Mutating a minibinder against an Mth938-like protein

The starting design is an 82-residue minibinder with no reliably predicted way of sitting on its target, an Mth938-like domain-containing protein from Betaproteobacteria. All structures and outcomes here are computed, and none has been tested in the laboratory.

Target sequence: MKLQPDSNQASYSISAQGQGFVEVNHVRHLQGICLGTDAAPEPWGCAGFAALTEADFTRLIALRPEIVIIGTGTQQQFPHPSLLQPLMAQGIGFEVMNTAAACRTYNILASEGRRVVAGLVVSPTNTGTPDDL

Starting design: GLSREDLREAAEYLARRAEESGASLVLPESGNYPERSYRMMAIFRDEDTGNRVMIDMILRDGDTEEELIENSEIFVYILPPQ

Co-folded model of the target and the binder:
Amino acid sequence: MKLQPDSNQASYSISAQGQGFVEVNHVRHLQGICLGTDAAPEPWGCAGFAALTEADFTRLIALRPEIVIIGTGTQQQFPHPSLLQPLMAQGIGFEVMNTAAACRTYNILASEGRRVVAGLVVSPTNTGTPDDL
Amino acid sequence: GLSREDLREAAEYLARRAEESGASLVLPESGNYPERSYRMMAIFRDEDTGNRVMIDMILRDGDTEEELIENSEIFVYILPPQ
């Protein structure tokens, strides 16, 4: 096979994503998670985007990120700037996008050897289109 | 460049790895995915160029692994060198 699987991937990568779930290293999570390139997935943002607090973002900082990727669910939503203050105060770069895009962005950055941390809101299964473009 | 055959082989590998590790390639009872895409992704290395390549595969309706792969949509991301 001309394309060979990359054996030097980060310890934790997103292997699959769909409505209502994200899979890390082929293990499915049905609620929101946070993870890092060397930090195992843990519950995060499980009450949904609207319920996020500054403490939720402070938890991401504890994973010692160089950059933070926020997946907001099926639709991109921007948190109130006060919620991002912990990241800004420490000069930590962040990007906010829908969860499908966040999974791709996380994998790309992790494959570059960067310390990336993701907080991924997972929307429950309901009506609507498949993952946003 | 990458040929259609190269991409199909990568997609088959990706689907097999997901199945072997217990990731859910859930085949619906009717063989469809009603309203959602199931996305699988992995990073590969192109042996000819040394580039890293992310494959993002969206599964479609199918009754067999071959049909699921045949009906899939595959997005290819050429990653910058480290």

Each candidate is made from the best design so far, the current lead, and compared with it. Mutations are always in the binder.

1. What do P28L and S72A in loops, with R39Q in the first strand, do for a binder with no defined contacts? Prediction: the ranking barely moves, and the starting design remains the current lead. The binder's placement is still uncertain, leaving no contacts to interpret.

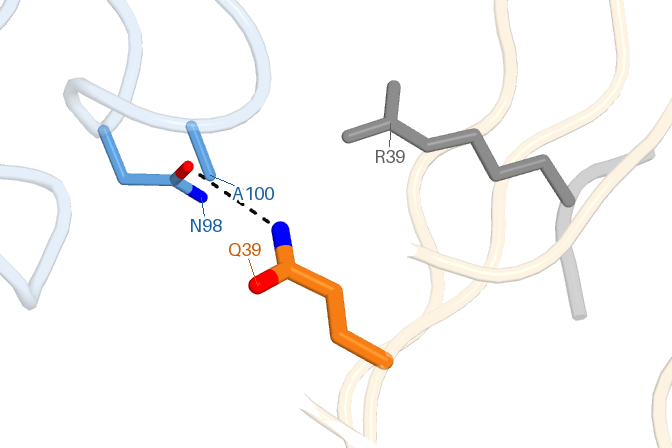
R39Q near target Asn98 and Ala100, with the old binder overlaid on the new pose, the old side chain gray, the new one orange and target residues blue. In every panel, a dashed line is a polar contact in that particular model; only those that persist from model to model count as bonds in the text.

2. What if R39Q comes with V53A and M54F in the second strand and T64S in a loop? Prediction: the candidate ranks better and becomes the current lead. A defined pose appears, with Gln39 pairing backbone to backbone with target Gln17 and hydrogen bonding to the backbone of target Ala100. Phe54 lies against target helix residues Arg104, Asn107 and Ile108, while Ala53 and Ser64 make no lasting contact. The aromatic ring plausibly covers that helix well, though no mutation is tested alone.

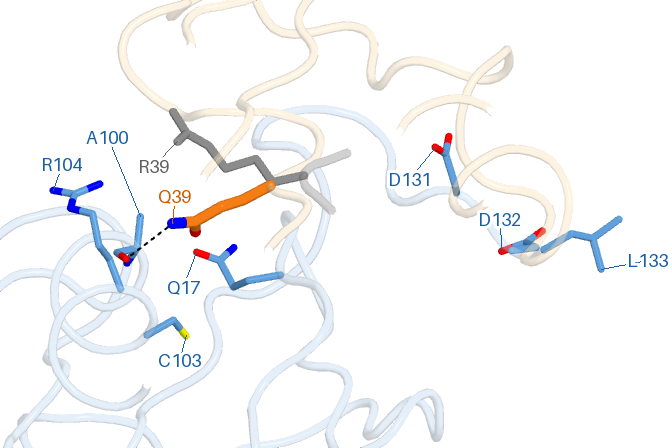
R39Q with target residues including Gln17, Ala100, Cys103 and Arg104.

3. How do G1Y, R45M, D48I and Q82M fare? Binder Arg45 pairs with the backbone of target Gln4 and forms a salt bridge with target Asp6. Gln82 grazes target Gln9, and Gly1 and Asp48 have no steady partner. Prediction: far worse, with no reliable pose. Methionine cannot keep the salt bridge, which is one possible cause.

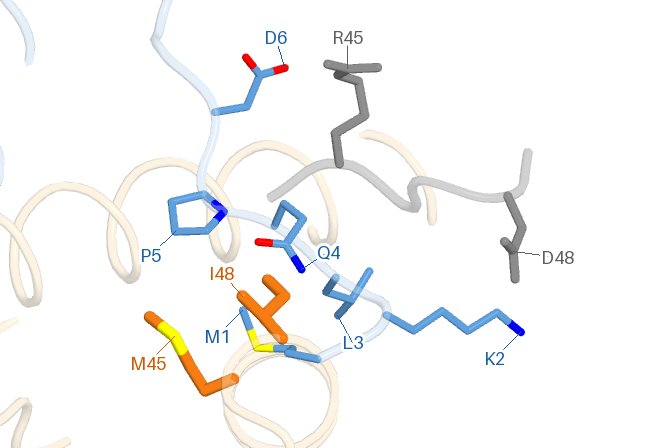
R45M and D48I overlaid on the earlier pose, beside target Met1 through Asp6.

4. Does Q82I alone matter, at the chain end that brushes target Gln9? Prediction: the effect is neutral, and the mutation is not kept. Ile82 makes the same glancing contact, suggesting that this position contributes little.

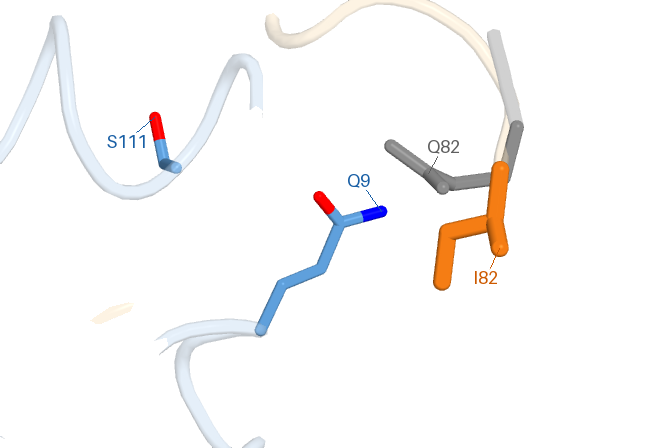
Q82I near target Gln9 and Ser111.

5. What follows from Q39F, R45N, R52E and I55Y? Gln39 meets target Gln17 and Ala100, and Arg45 holds target Gln4 and Asp6. Arg52 skims target Asp6, Ser7 and Ser111, and Ile55 just reaches target Leu3. Prediction: the effect is strongly negative, and the placement becomes uncertain. Removing both arginines and adding an acid near target Asp6 may turn attraction into repulsion.

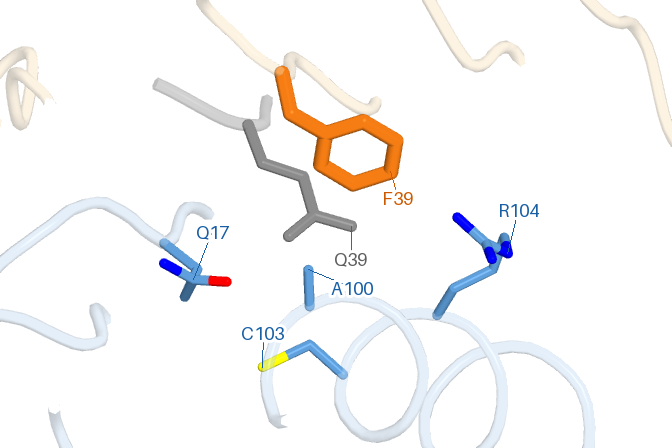
Q39F overlaid on the earlier pose, with target Gln17, Ala100, Cys103 and Arg104.

6. What does E35N do in a loop where the glutamate rests on target Thr74? Prediction: the rank is about the same, so the current lead stays. Asn35 has no lasting contact, while binder Phe75 gains one with target Arg104. The Thr74 contact seems dispensable.

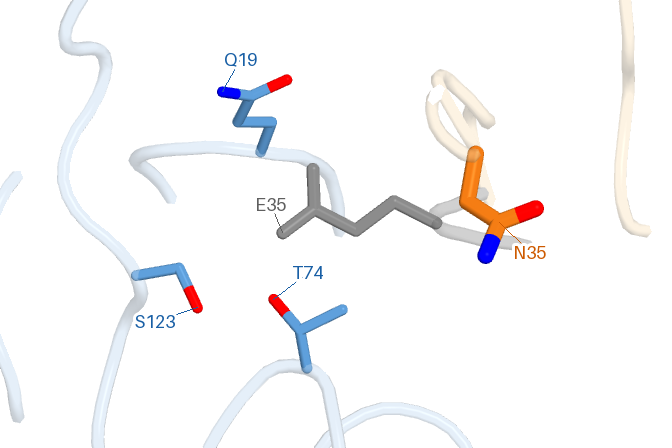
E35N with target Gln19, Thr74 and Ser123.

7. What about P28E, I43R and E47P? Pro28 has no steady partner. Ile43 pairs with the backbone of target Asp6 and touches target Asn8, while Glu47 pairs with target Lys2 and touches target Gln4. Prediction: this candidate ranks far worse and has no dependable pose. Proline lacks a backbone NH and restricts the chain, so Pro47 may disrupt the pairing, although the other mutations could share the blame.

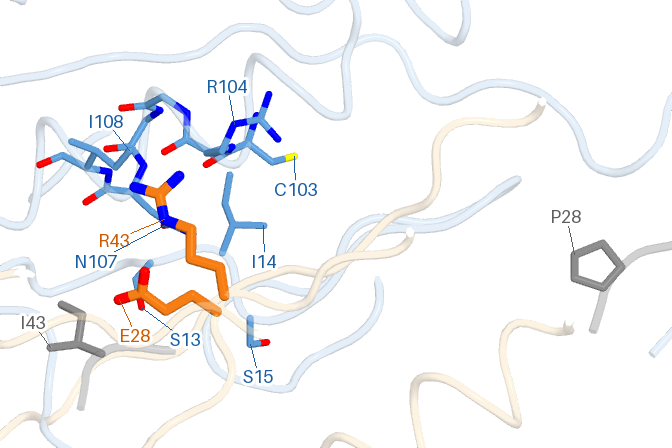
I43R and P28E overlaid on the earlier pose, with target Ser13 to Ser15 and Cys103 to Ile108.

8. How does the binder respond to E29Y, I43V, R45A and I55F? Glu29 makes no regular contact, Ile43 and Arg45 both engage target Asp6, and Ile55 grazes target Leu3. Prediction: a large negative effect, leaving no clear placement. Every candidate replacing Arg45 has now lost its pose, which suggests the arginine matters, though it never changes alone.

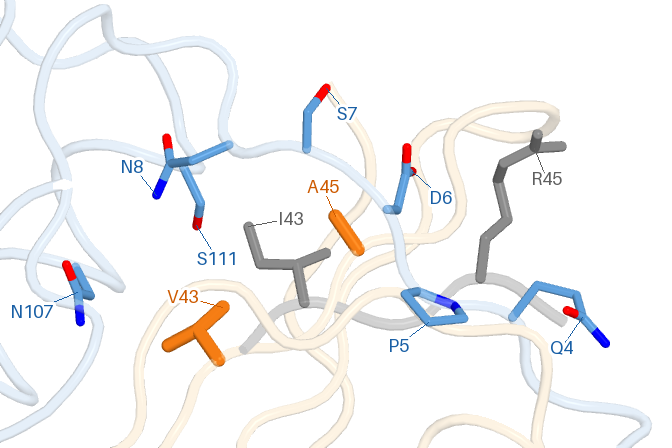
I43V and R45A overlaid on the earlier pose, with target Gln4 to Asn8, Asn107 and Ser111.

9. What comes of D6K, which reverses the charge of a first-helix residue lying against target Leu3? Prediction: the effect is positive, and this becomes the current lead. Lys6 touches target Met1 as well as Leu3. Binder Glu9 gains a hydrogen bond to the Leu3 backbone, binder Asp46 meets Leu3 too, and binder Phe75 meets target Arg104. Lysine's longer aliphatic chain may better suit the target's nonpolar N-terminal side chains.

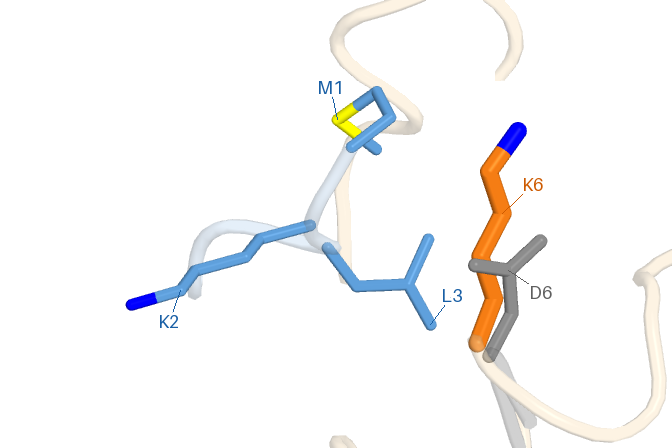
D6K with target Met1, Lys2 and Leu3.

10. Where do Y38L, Q39M, D48L and P80Y take the design? Tyr38 rests on target Phe21, and Gln39 hydrogen bonds with target Gln17 and Ala100. Asp48 brushes target Met1, and Pro80 sits against target Glu112. Prediction: it ranks far worse, and the pose is no longer reliable. Losing the Gln39 amide or the Tyr38 ring could contribute, but the causes cannot be separated.

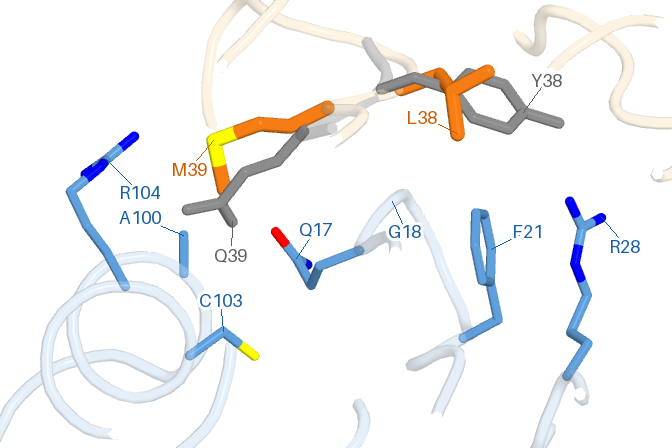
Q39M and Y38L with target residues including Gln17, Phe21, Arg28 and Ala100.

11. What is the effect of I58P, at a second-strand residue that only skims target Arg104? Prediction: strongly negative, with no settled pose. So light a contact hardly explains this. More likely, proline disturbs the binder's own sheet, which presents much of the interface.

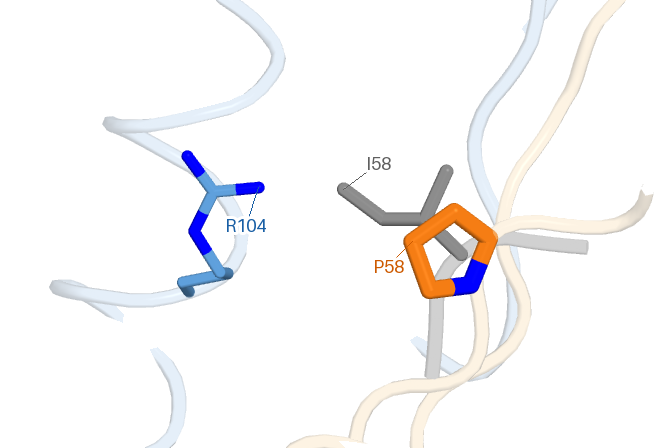
I58P beside target Arg104.

12. What happens with V26L and Y33P in loops and I74L in the third strand, where none of the old residues steadily touches the target? Prediction: the candidate ranks better and is carried forward. The new residues make no lasting contact either, while Gln39 loses some contact with target Gln17 and Ile43 leaves target Asn8. The contacts do not explain the gain.

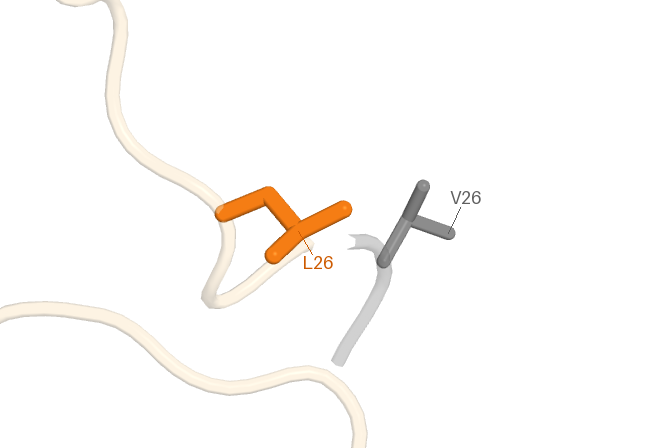
V26L, with the old binder overlaid on the new pose and no target residue close enough to draw.

13. How does L25E fare, placing a charge at a loop position with no regular target partner? Prediction: the effect is positive, and the mutation joins the current lead. Glu25 itself finds no partner, but binder Ala23, Leu26 and Pro28 now meet target Phe21, Arg28 and Gln19, respectively. Binder Tyr38 leaves Phe21, and binder Glu9 leaves target Met1 and Lys2. A side chain that prefers water may let the loop settle differently.

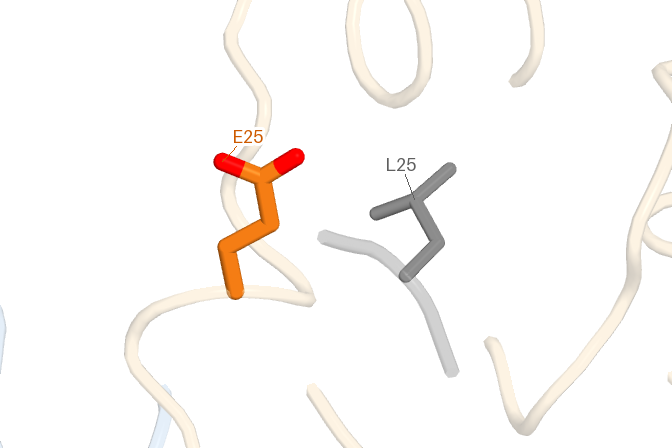
L25E, with the old binder overlaid on the new pose and no target residue within drawing range.

14. With Pro28 now against target Gln19, what does P28R do? Prediction: the rank is essentially unchanged, and proline stays. Arg28 of the binder has no steady contact. Binder Tyr38 gains contacts with target Phe21 and Arg28, while binder Arg17 and Ser21 lose theirs with target Ser15, His26 and Arg28. These shifts may cancel out.

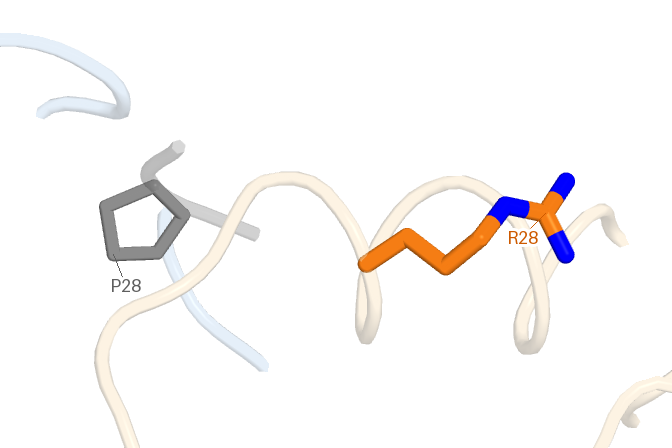
P28R, with the old binder overlaid on the new pose and no target residue near enough to show.

15. What does F54S do, where the ring covers target Arg104, Asn107 and Ile108? Prediction: the candidate ranks worse and is dropped. Ser54 reaches only Ile108. Contacts shift elsewhere too, with binder Ile43 meeting Asn107 and binder Ala23 and Pro28 losing their partners. This lone mutation suggests that the target helix favors a large nonpolar side chain.

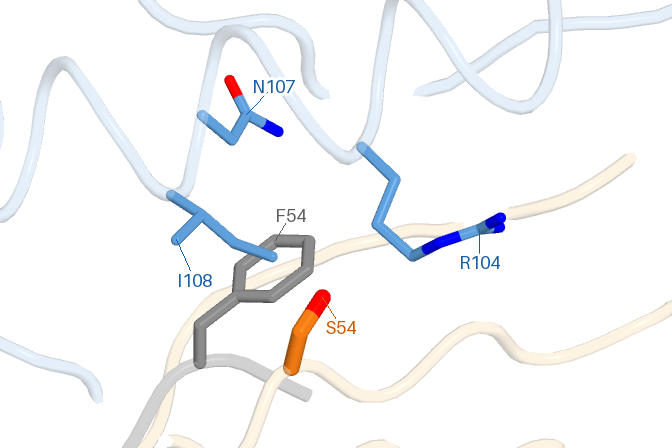
F54S with target Arg104, Asn107 and Ile108.

16. What results from L26V, E35G, I43R and D56L? Leu26 touches target Phe21 and Arg28, Glu35 touches target Gln19, Ile43 engages target Asp6 and Gln9, and Asp56 forms a salt bridge with target Arg104. Prediction: the effect is strongly negative, and the current lead stands. Arg43 keeps the backbone pairing and adds a salt bridge to Asp6, but Leu56 offers Arg104 only packing, Val26 just grazes Arg28, and Gly35 loses contact. Together these losses probably outweigh the new charge pair.

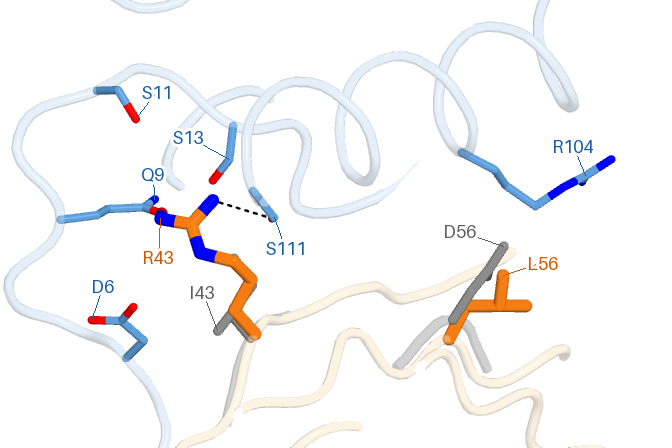
I43R and D56L with target residues including Asp6, Gln9, Arg104 and Ser111.

The best design overall is candidate 13, carrying D6K, L25E, V26L, Y33P, R39Q, V53A, M54F, T64S and I74L. It ranks far better than the start, and its interface is predicted with confidence.

Final design: GLSREKLREAAEYLARRAEESGASELLPESGNPPERSYQMMAIFRDEDTGNRAFIDMILRDGDSEEELIENSELFVYILPPQ

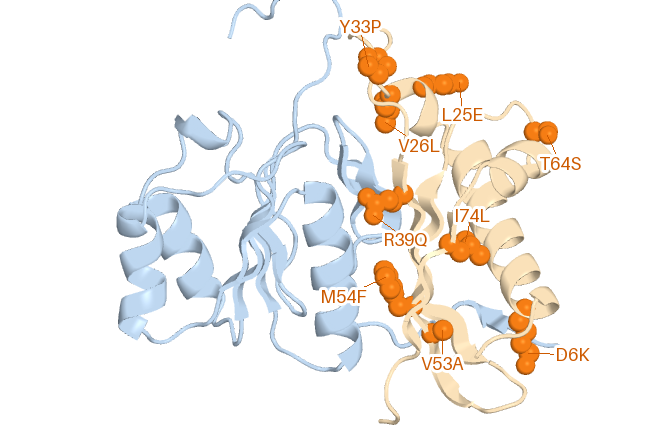
The final complex, with the target pale blue, the binder pale orange and side chains that differ from the start as orange spheres.

Against this target, the predictions favor a binder strand and adjoining loop that pair with the target's backbone: binder Gln39, Met41, Ile43, Arg45 and Glu47 bond to target Gln17, Ser15, Asp6, Gln4 and Lys2, respectively. They also favor complementary charges, with binder Arg45 and Arg52 at target Asp6 and binder Asp56 at target Arg104, although the evidence comes from combined mutations.

On the target helix around Arg104 and Ile108, they favor aromatic side chains: binder Phe54 has the clearest support, with Phe75 and Tyr77 alongside. Near target Leu3, lysine is preferred to aspartate at binder position 6, and glutamate is preferred to leucine at position 25 despite making no steady contact. The predictions argue against proline at strand position 58, a small polar residue at 54, and sets of mutations that remove the salt bridges.